Nanobody variants against a putative transcriptional regulator from Candidatus Nitrososphaera evergladensis

The site on this archaeal putative transcriptional regulator is a short strand with neighboring loops and part of a helix, where acidic, basic and hydrophobic side chains sit close together. A binder must bury nonpolar surface there without leaving charged or polar groups short of partners. All structures here are predicted, and every effect on binding is a model's judgment of an interface, not a measurement.

Target sequence: MSKKGFYEILKYIDSRGPLHYNDILRHAQGTKVVDSRGQVNIIVNGLTSLGLLDRAVSLDKPVRTSYSISKKGKLVLEFLMRLEKEA

Starting nanobody: QVQLVESGGGLVQAGGSLRLSCAVSGRTSSIYAVGWFRQAPGKEREFVATIVWNRDATLYADSVKGRFTISRDTAKNMVFLQMNSLKIEDTALYYCAVLVKRSNYIYEGESLYDYWGQGTQVTVSS

In silico complex, binder last:
């Protein structure tokens, strides 16, 4: 899991969320934050399992998964942004 | 404003079953969804299951899928969590929560839920 990809995807979702998976994928690939679409899936699932993202599922078809930053995710992001400034 | 009271927790052996209840009162006409969350000692509170109030739509955490069933009785403003095949790792304080904001989504994120109960303890022993 890329350290930069983890941080950049979390930051993007914070700034533009809630986002569908395909929106996250397009952004990550377009900005070359990740090497492959498989890496985006690993990062998003990793962030969700750590409790940094909240997942939502659409009621209407087609079924879509949406992601927003969680309360814990905002705290972690604030720490990471602070570290970035000091580096 | 909405009030929630959980009940049905207790001590049960692994492999056993429990049924949790959540009584919802107050401005119940505003309910969009009711969810169950749980918190084990020293861990973050995690999503268990949710049900959309006016539709037959549910979502489960992967760790409980196939073992737990959420249901509701809208006439009595009750939500239930049938917990089967209980495991030691299911030991936690279980909370119900209400989301009042209408949407086209069913949500896992605890920060999105507006009102919370005080919780009911479930303890699974070996």
């Amino acid at each position: 899991m890329s350290k930069k990809g983890f941080y950049e995807i979390l930051k993007y979702i914070d700034s533009r969320g809630p986002l569908h998976y395909n929106d996250i994928l397009r952004h990550a690939q377009g900005t070359k934050v990740v090497d492959s679409r498989g890496q985006v899936n690993i990062i998003v699932n990793g962030l969700t399992s750590l409790g940094l993202l909240d997942r939502a599922v659409s009621l209407d078809k087609p079924v879509r998964t949406s992601y927003s930053i969680s309360k814990k995710g905002k705290l972690v992001l604030e720490f990471l942004m602070r570290l970035e400034k000091e580096a | 404003q909405v009030q929630l009271v959980e009940s049905g927790g207790g001590l049960v052996q692994a492999g056993g079953s429990l049924r949790l209840s959540c009584a919802v009162s107050g401005r119940t006409s505003s309910i969009y969804a009711v969810g169950w969350f749980r918190q084990a000692p020293g861990k973050e509170r995690e999503f268990v299951a949710t049900i959309v109030w006016n539709r037959d739509a549910t979502l489960y955490a992967d760790s409980v899928k196939g073992r737990f069933t959420i249901s509701r009785d809208t006439a009595k403003n009750m939500v239930f969590l049938q917990m089967n095949s209980l495991k030691i790792e299911d030991t936690a304080l279980y909370y119900c929560a209400v989301l009042v904001k209408r949407s086209n989504y069913i949500y896992e994120g605890e920060s999105l839920y507006d009102y919370w109960g005080q919780g009911t303890q479930v303890t699974v022993s070996s």

Residues are numbered sequentially along each chain, not by an antibody scheme. Every swap is in the nanobody, and each variant is compared with the working design, the best so far. Initially that is the starting nanobody, which the model cannot place reliably on the target.

The first variant changes arginine 55 to leucine in CDR2 and glutamate 108 to tryptophan in CDR3, and predicted affinity is lower. Two charged side chains become hydrophobic, but neither design docks convincingly, so the loss cannot be traced to a contact or to either swap.

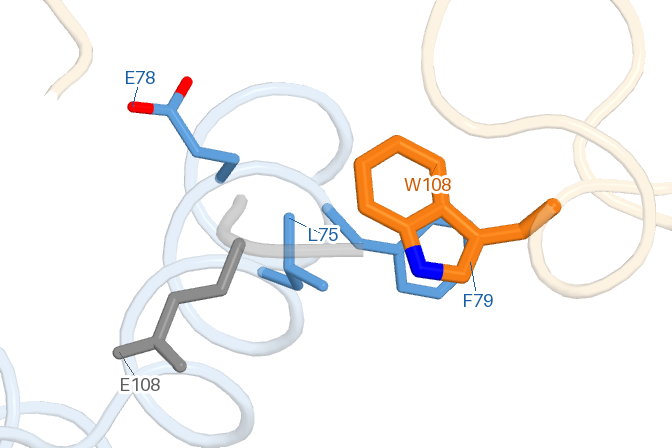
Glutamate 108 to tryptophan near target Leu75, Glu78 and Phe79, with the old binder laid onto the new pose, the old side chain gray, the new one orange and target residues blue. The close-ups each come from a single predicted structure, whose polar contacts are dashed; a bond that most other predictions lack is treated as absent in the text.

With glycine 109 to lysine in CDR3, computed binding goes down. A long, positive side chain replaces the most flexible residue, but the placement remains too uncertain to show why this hurts.

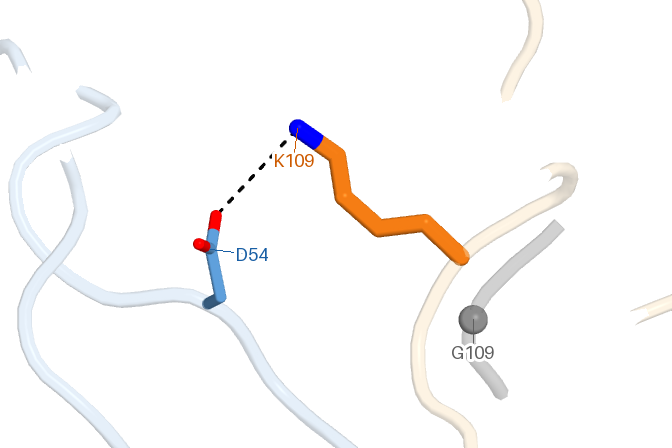
Glycine 109 to lysine near target Asp54, with the old binder laid onto the new pose.

Combining valine 52 to isoleucine in CDR2 with tyrosine 105 to asparagine in CDR3 is computed to be unfavorable. One swap adds bulk and the other removes an aromatic ring; without a dependable pose, their effects cannot be explained.

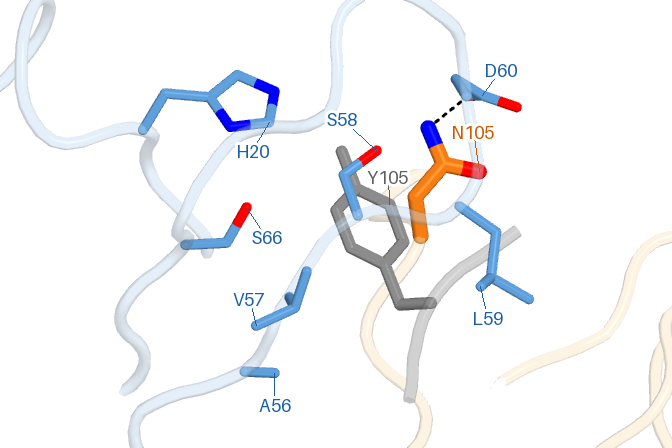
Tyrosine 105 to asparagine with target His20, Ala56 through Asp60, and Ser66.

Tyrosine 105 to methionine leaves predicted affinity about the same. The model does now place the nanobody, with the flexible, nonpolar Met105 lying along target Ala56, Val57 and Ser58. That brings no clear advantage, and the starting sequence remains the working design.

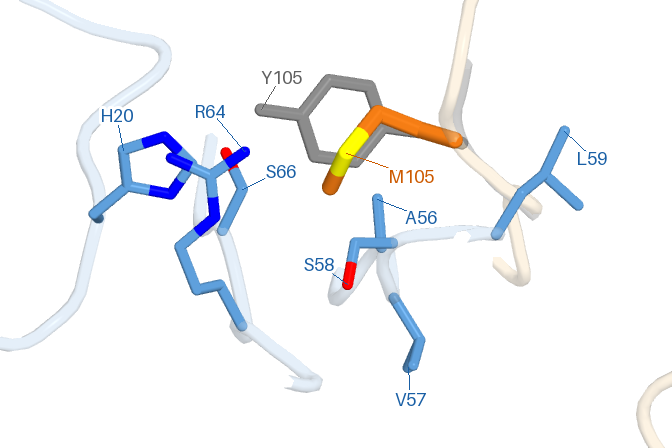
Tyrosine 105 to methionine with target His20, Ala56 through Leu59, Arg64 and Ser66.

Changing isoleucine 106 to leucine in CDR3 makes the nanobody more likely to bind, by the model. Where the working design had no reliable pose, Leu106 forms a backbone-to-backbone hydrogen bond with target Val57 and rests against target Leu59. This suggests strand-like pairing backed by hydrophobic contact, though it does not show why one isomer should do better here. The swap is kept.

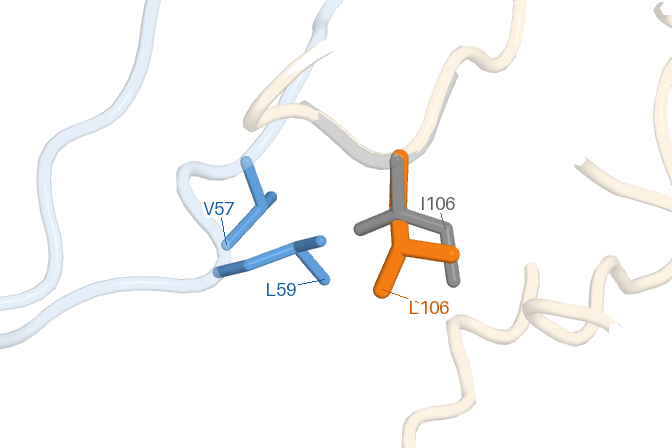
Isoleucine 106 to leucine beside target Val57 and Leu59.

Next door, tyrosine 107 to phenylalanine lowers predicted affinity. Tyr107 packs against target Ala56, whereas the variant loses its well-defined pose. Only a hydroxyl is removed, so that group appears to matter, although the contacts reveal no partner for it.

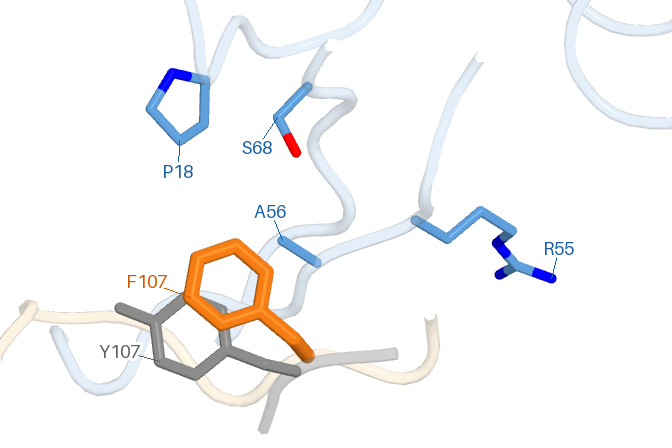
Tyrosine 107 to phenylalanine with target Pro18, Arg55, Ala56 and Ser68.

Computed binding goes up with glutamate 108 to aspartate. Glu108 already packs against target Arg55, pairs with its backbone and forms a salt bridge to it. Asp108 keeps all of this and adds another hydrogen bond to that arginine's backbone. The shorter side chain may position its carboxylate better, enough to offset a new approach to the like-charged target Asp54 and the loss of binder Tyr105's contacts with target His20 and Ser66. Asp108 joins the working design.

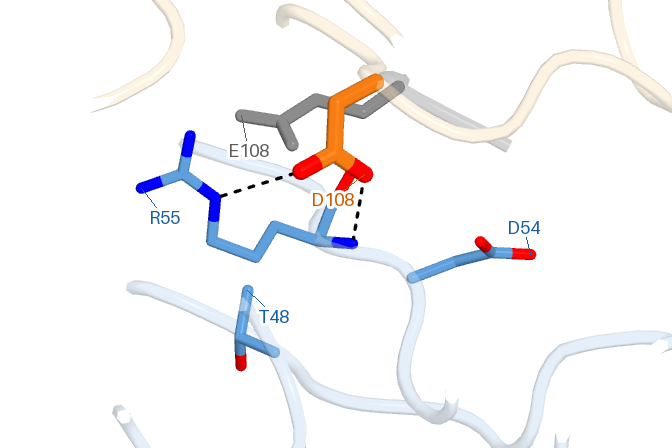
Glutamate 108 to aspartate with target Thr48, Asp54 and Arg55.

The variant with alanine 57 to glycine in CDR2 is superior by the score and is adopted. Either residue only grazes target Leu59, but binder Asn104 gains a hydrogen bond to target Asp60. The benefit may be indirect, with glycine allowing the loops to settle differently.

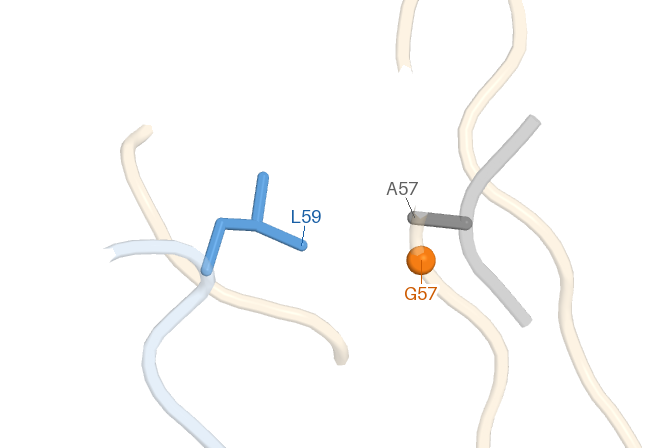
Alanine 57 to glycine near target Leu59.

Tyrosine 32 to histidine in CDR1, together with leucine 106 to isoleucine, gives higher predicted affinity. His32 merely brushes target Leu59, as the tyrosine did. The restored Ile106 retains the backbone bond to target Val57 and packs against that valine as well as target Leu59, while binder Asn104 loses its bond to target Asp60. Broader hydrophobic contact could help, but leucine was favored earlier and neither swap is isolated here. Both are carried forward.

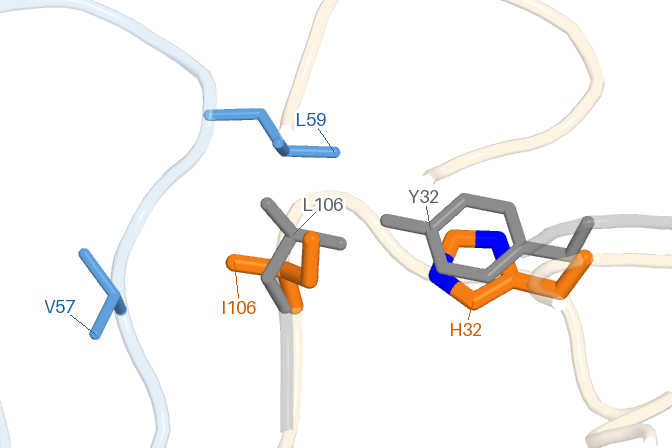
Leucine 106 to isoleucine and tyrosine 32 to histidine, with target Val57 and Leu59.

Alanine 33 to serine in CDR1 plus asparagine 54 to arginine in CDR2 is computed to be favorable, and both enter the working design. Neither position makes lasting contact with the target before or after, so the contacts do not explain the gain.

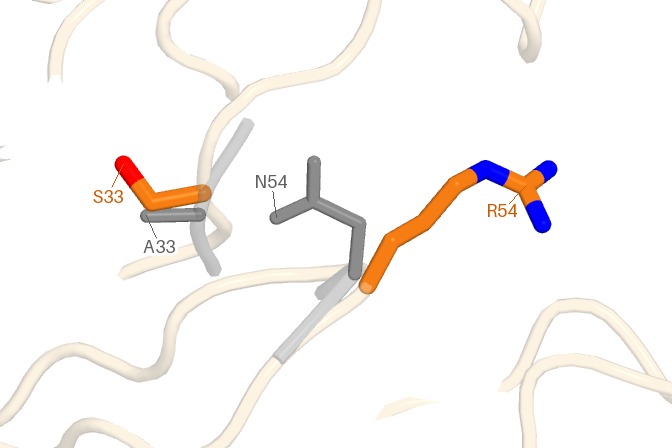
Alanine 33 to serine and asparagine 54 to arginine, with no target residue close enough to draw.

With serine 111 to lysine in CDR3, computed binding goes down sharply. Neither residue steadily engages the target, yet the interface shifts. Binder Leu112 comes to rest on target Asp54, and binder Asp108 moves away from that acid. Meanwhile target Arg55 loses both its packing with binder Leu59 and a backbone hydrogen bond from binder Tyr60. That weakened hold on the arginine may account for the drop.

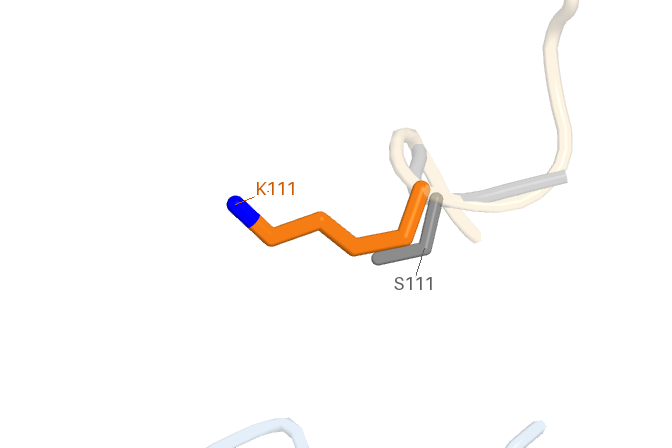
Serine 111 to lysine, with the old binder laid onto the new pose and no target residue close enough to draw.

Leucine 112 to glutamate in CDR3 has essentially no effect on predicted affinity and is not kept. Neither side chain holds a contact with the target, which may be why so different a residue is tolerated.

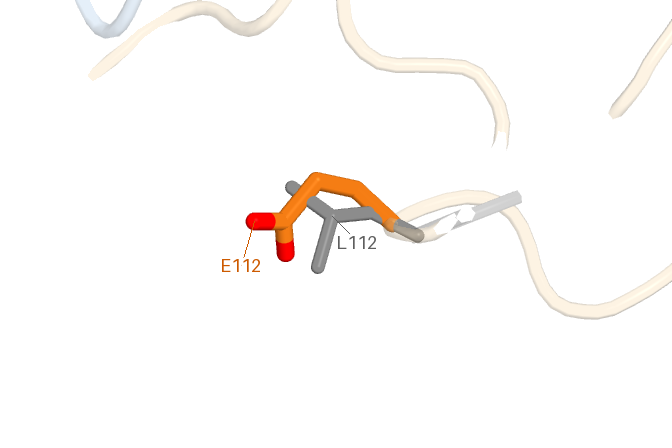
Leucine 112 to glutamate, with no target residue close enough to draw.

Tried on the present working design, glycine 109 to lysine makes the nanobody far less likely to bind, by the model. Gly109 lightly touches target Asp54 and Arg55; with lysine, no reliable pose remains, despite the nearby acid. As this swap loses in both backgrounds, the loop may need glycine's small size or backbone freedom.

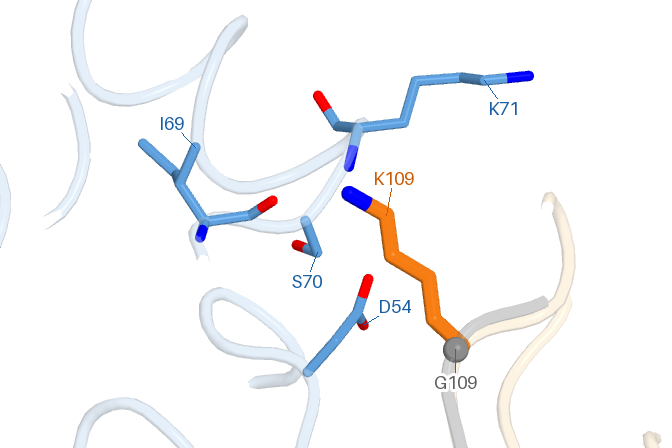
Glycine 109 to lysine, with the variant laid onto the earlier design's pose, near target Asp54, Ile69, Ser70 and Lys71.

Pairing isoleucine 31 to valine in CDR1 with serine 111 to lysine leaves computed binding roughly level. Position 31 stays out of steady contact, but Lys111, unlike the serine, forms a salt bridge with target Asp54 and a hydrogen bond to the backbone of target Ile69. Val31 thus appears to offset the penalty of lysine alone, by a route the contacts do not reveal. Neither swap is retained.

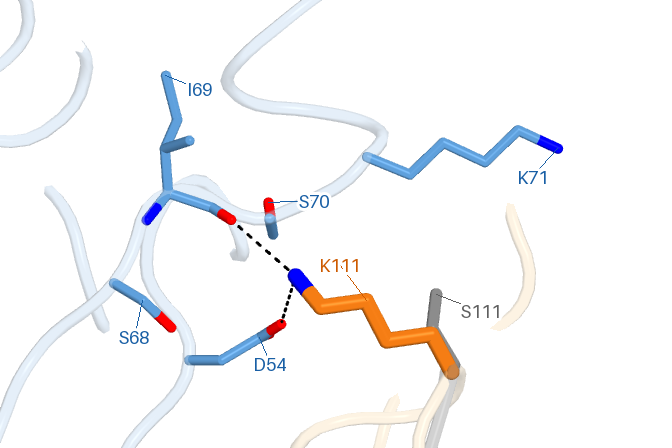
Serine 111 to lysine with target Asp54 and Ser68 through Lys71.

The variant carrying isoleucine 106 to valine and aspartate 108 to asparagine is far inferior by the score. Val106 keeps the isoleucine's contacts. Neutral Asn108 preserves the hydrogen bonds to target Arg55 and escapes repulsion from target Asp54, but it gives up packing on that acid and the salt bridge. Binder Leu59 and Tyr60 also release target Arg55. The lost charge is a plausible cause, though the smaller valine may contribute.

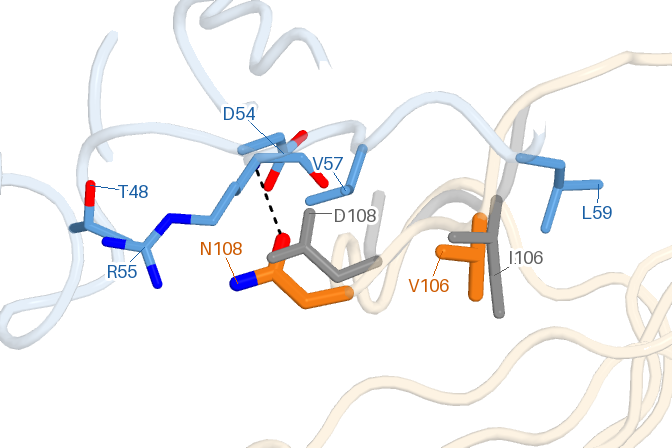
Aspartate 108 to asparagine and isoleucine 106 to valine, with target Thr48, Asp54, Arg55, Val57 and Leu59.

Predicted affinity hardly moves with valine 100 to glutamate in CDR3. Neither residue has a persistent target contact, so the new charge apparently finds no partner there, and valine stays.

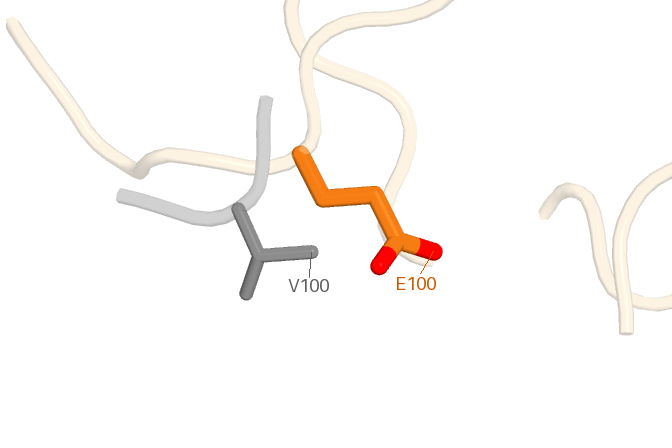
Valine 100 to glutamate, with no target residue close enough to draw.

Valine 52 to leucine is computed to be strongly unfavorable. Val52 packs against target Leu59, whereas the leucine variant cannot be placed with confidence. The position may have little room for a longer side chain, which would also fit the earlier loss in the variant containing Ile52.

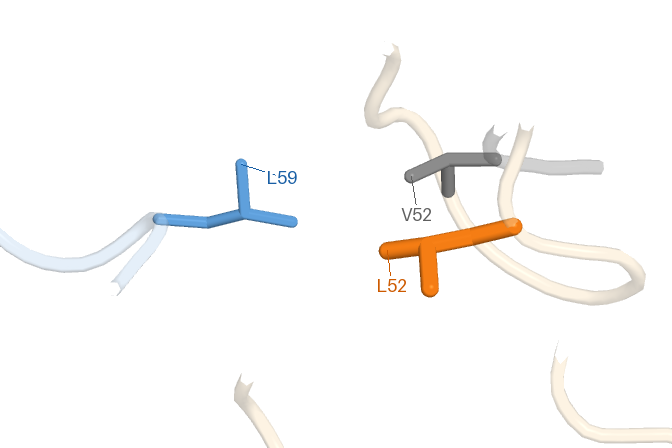
Valine 52 to leucine beside target Leu59.

The best design overall is the working design, with His32, Ser33, Arg54, Gly57 and Asp108 as its differences from the start. Its predicted affinity is far higher than the starting nanobody's, and its interface is modelled with confidence.

Final nanobody: QVQLVESGGGLVQAGGSLRLSCAVSGRTSSIHSVGWFRQAPGKEREFVATIVWRRDGTLYADSVKGRFTISRDTAKNMVFLQMNSLKIEDTALYYCAVLVKRSNYIYDGESLYDYWGQGTQVTVSS

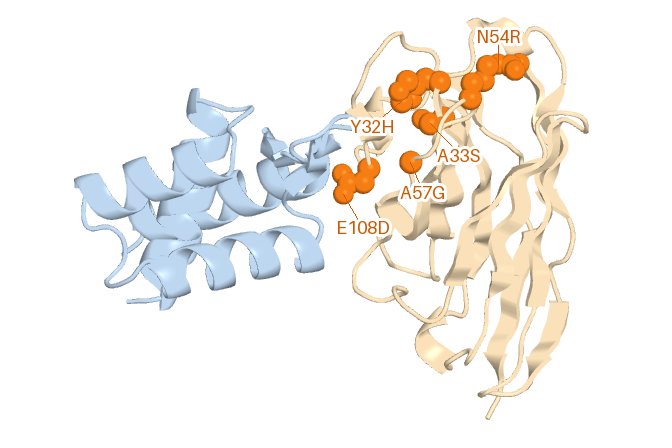
The whole final complex, with the target pale blue, the binder pale orange and side chains that differ from the start as orange spheres.

The predictions favor a binder whose CDR3 runs along the target strand, with the backbones of binder Asn104, Ile106 and Asp108 bonding to target Leu59, Val57 and Arg55, respectively. Binder position 108 is best served by a short acid that forms a salt bridge with target Arg55, even beside target Asp54. Position 106 suits isoleucine or leucine against target Leu59, position 107 favors tyrosine over target Ala56, and position 105 covers target Ala56 through Ser58 with tyrosine, though methionine appears tolerated.

CDR2 and the framework complete the modelled interface. Binder Val52 and Arg55 pack against target Leu59, and that arginine also bonds to the leucine's backbone and pairs with target Asp60. Binder Leu59 lies on target Arg55 and Val57, binder Tyr60 makes a backbone hydrogen bond to target Arg55, and binder Asp62 bonds to target Ser49.

The model disfavors enlarging binder Val52, removing the hydroxyl of Tyr107, placing lysine at 109 or alone at 111, and neutralizing Asp108 while shortening Ile106. Adding an acid at binder position 100 or 112, away from steady contact with the target, brings no predicted gain.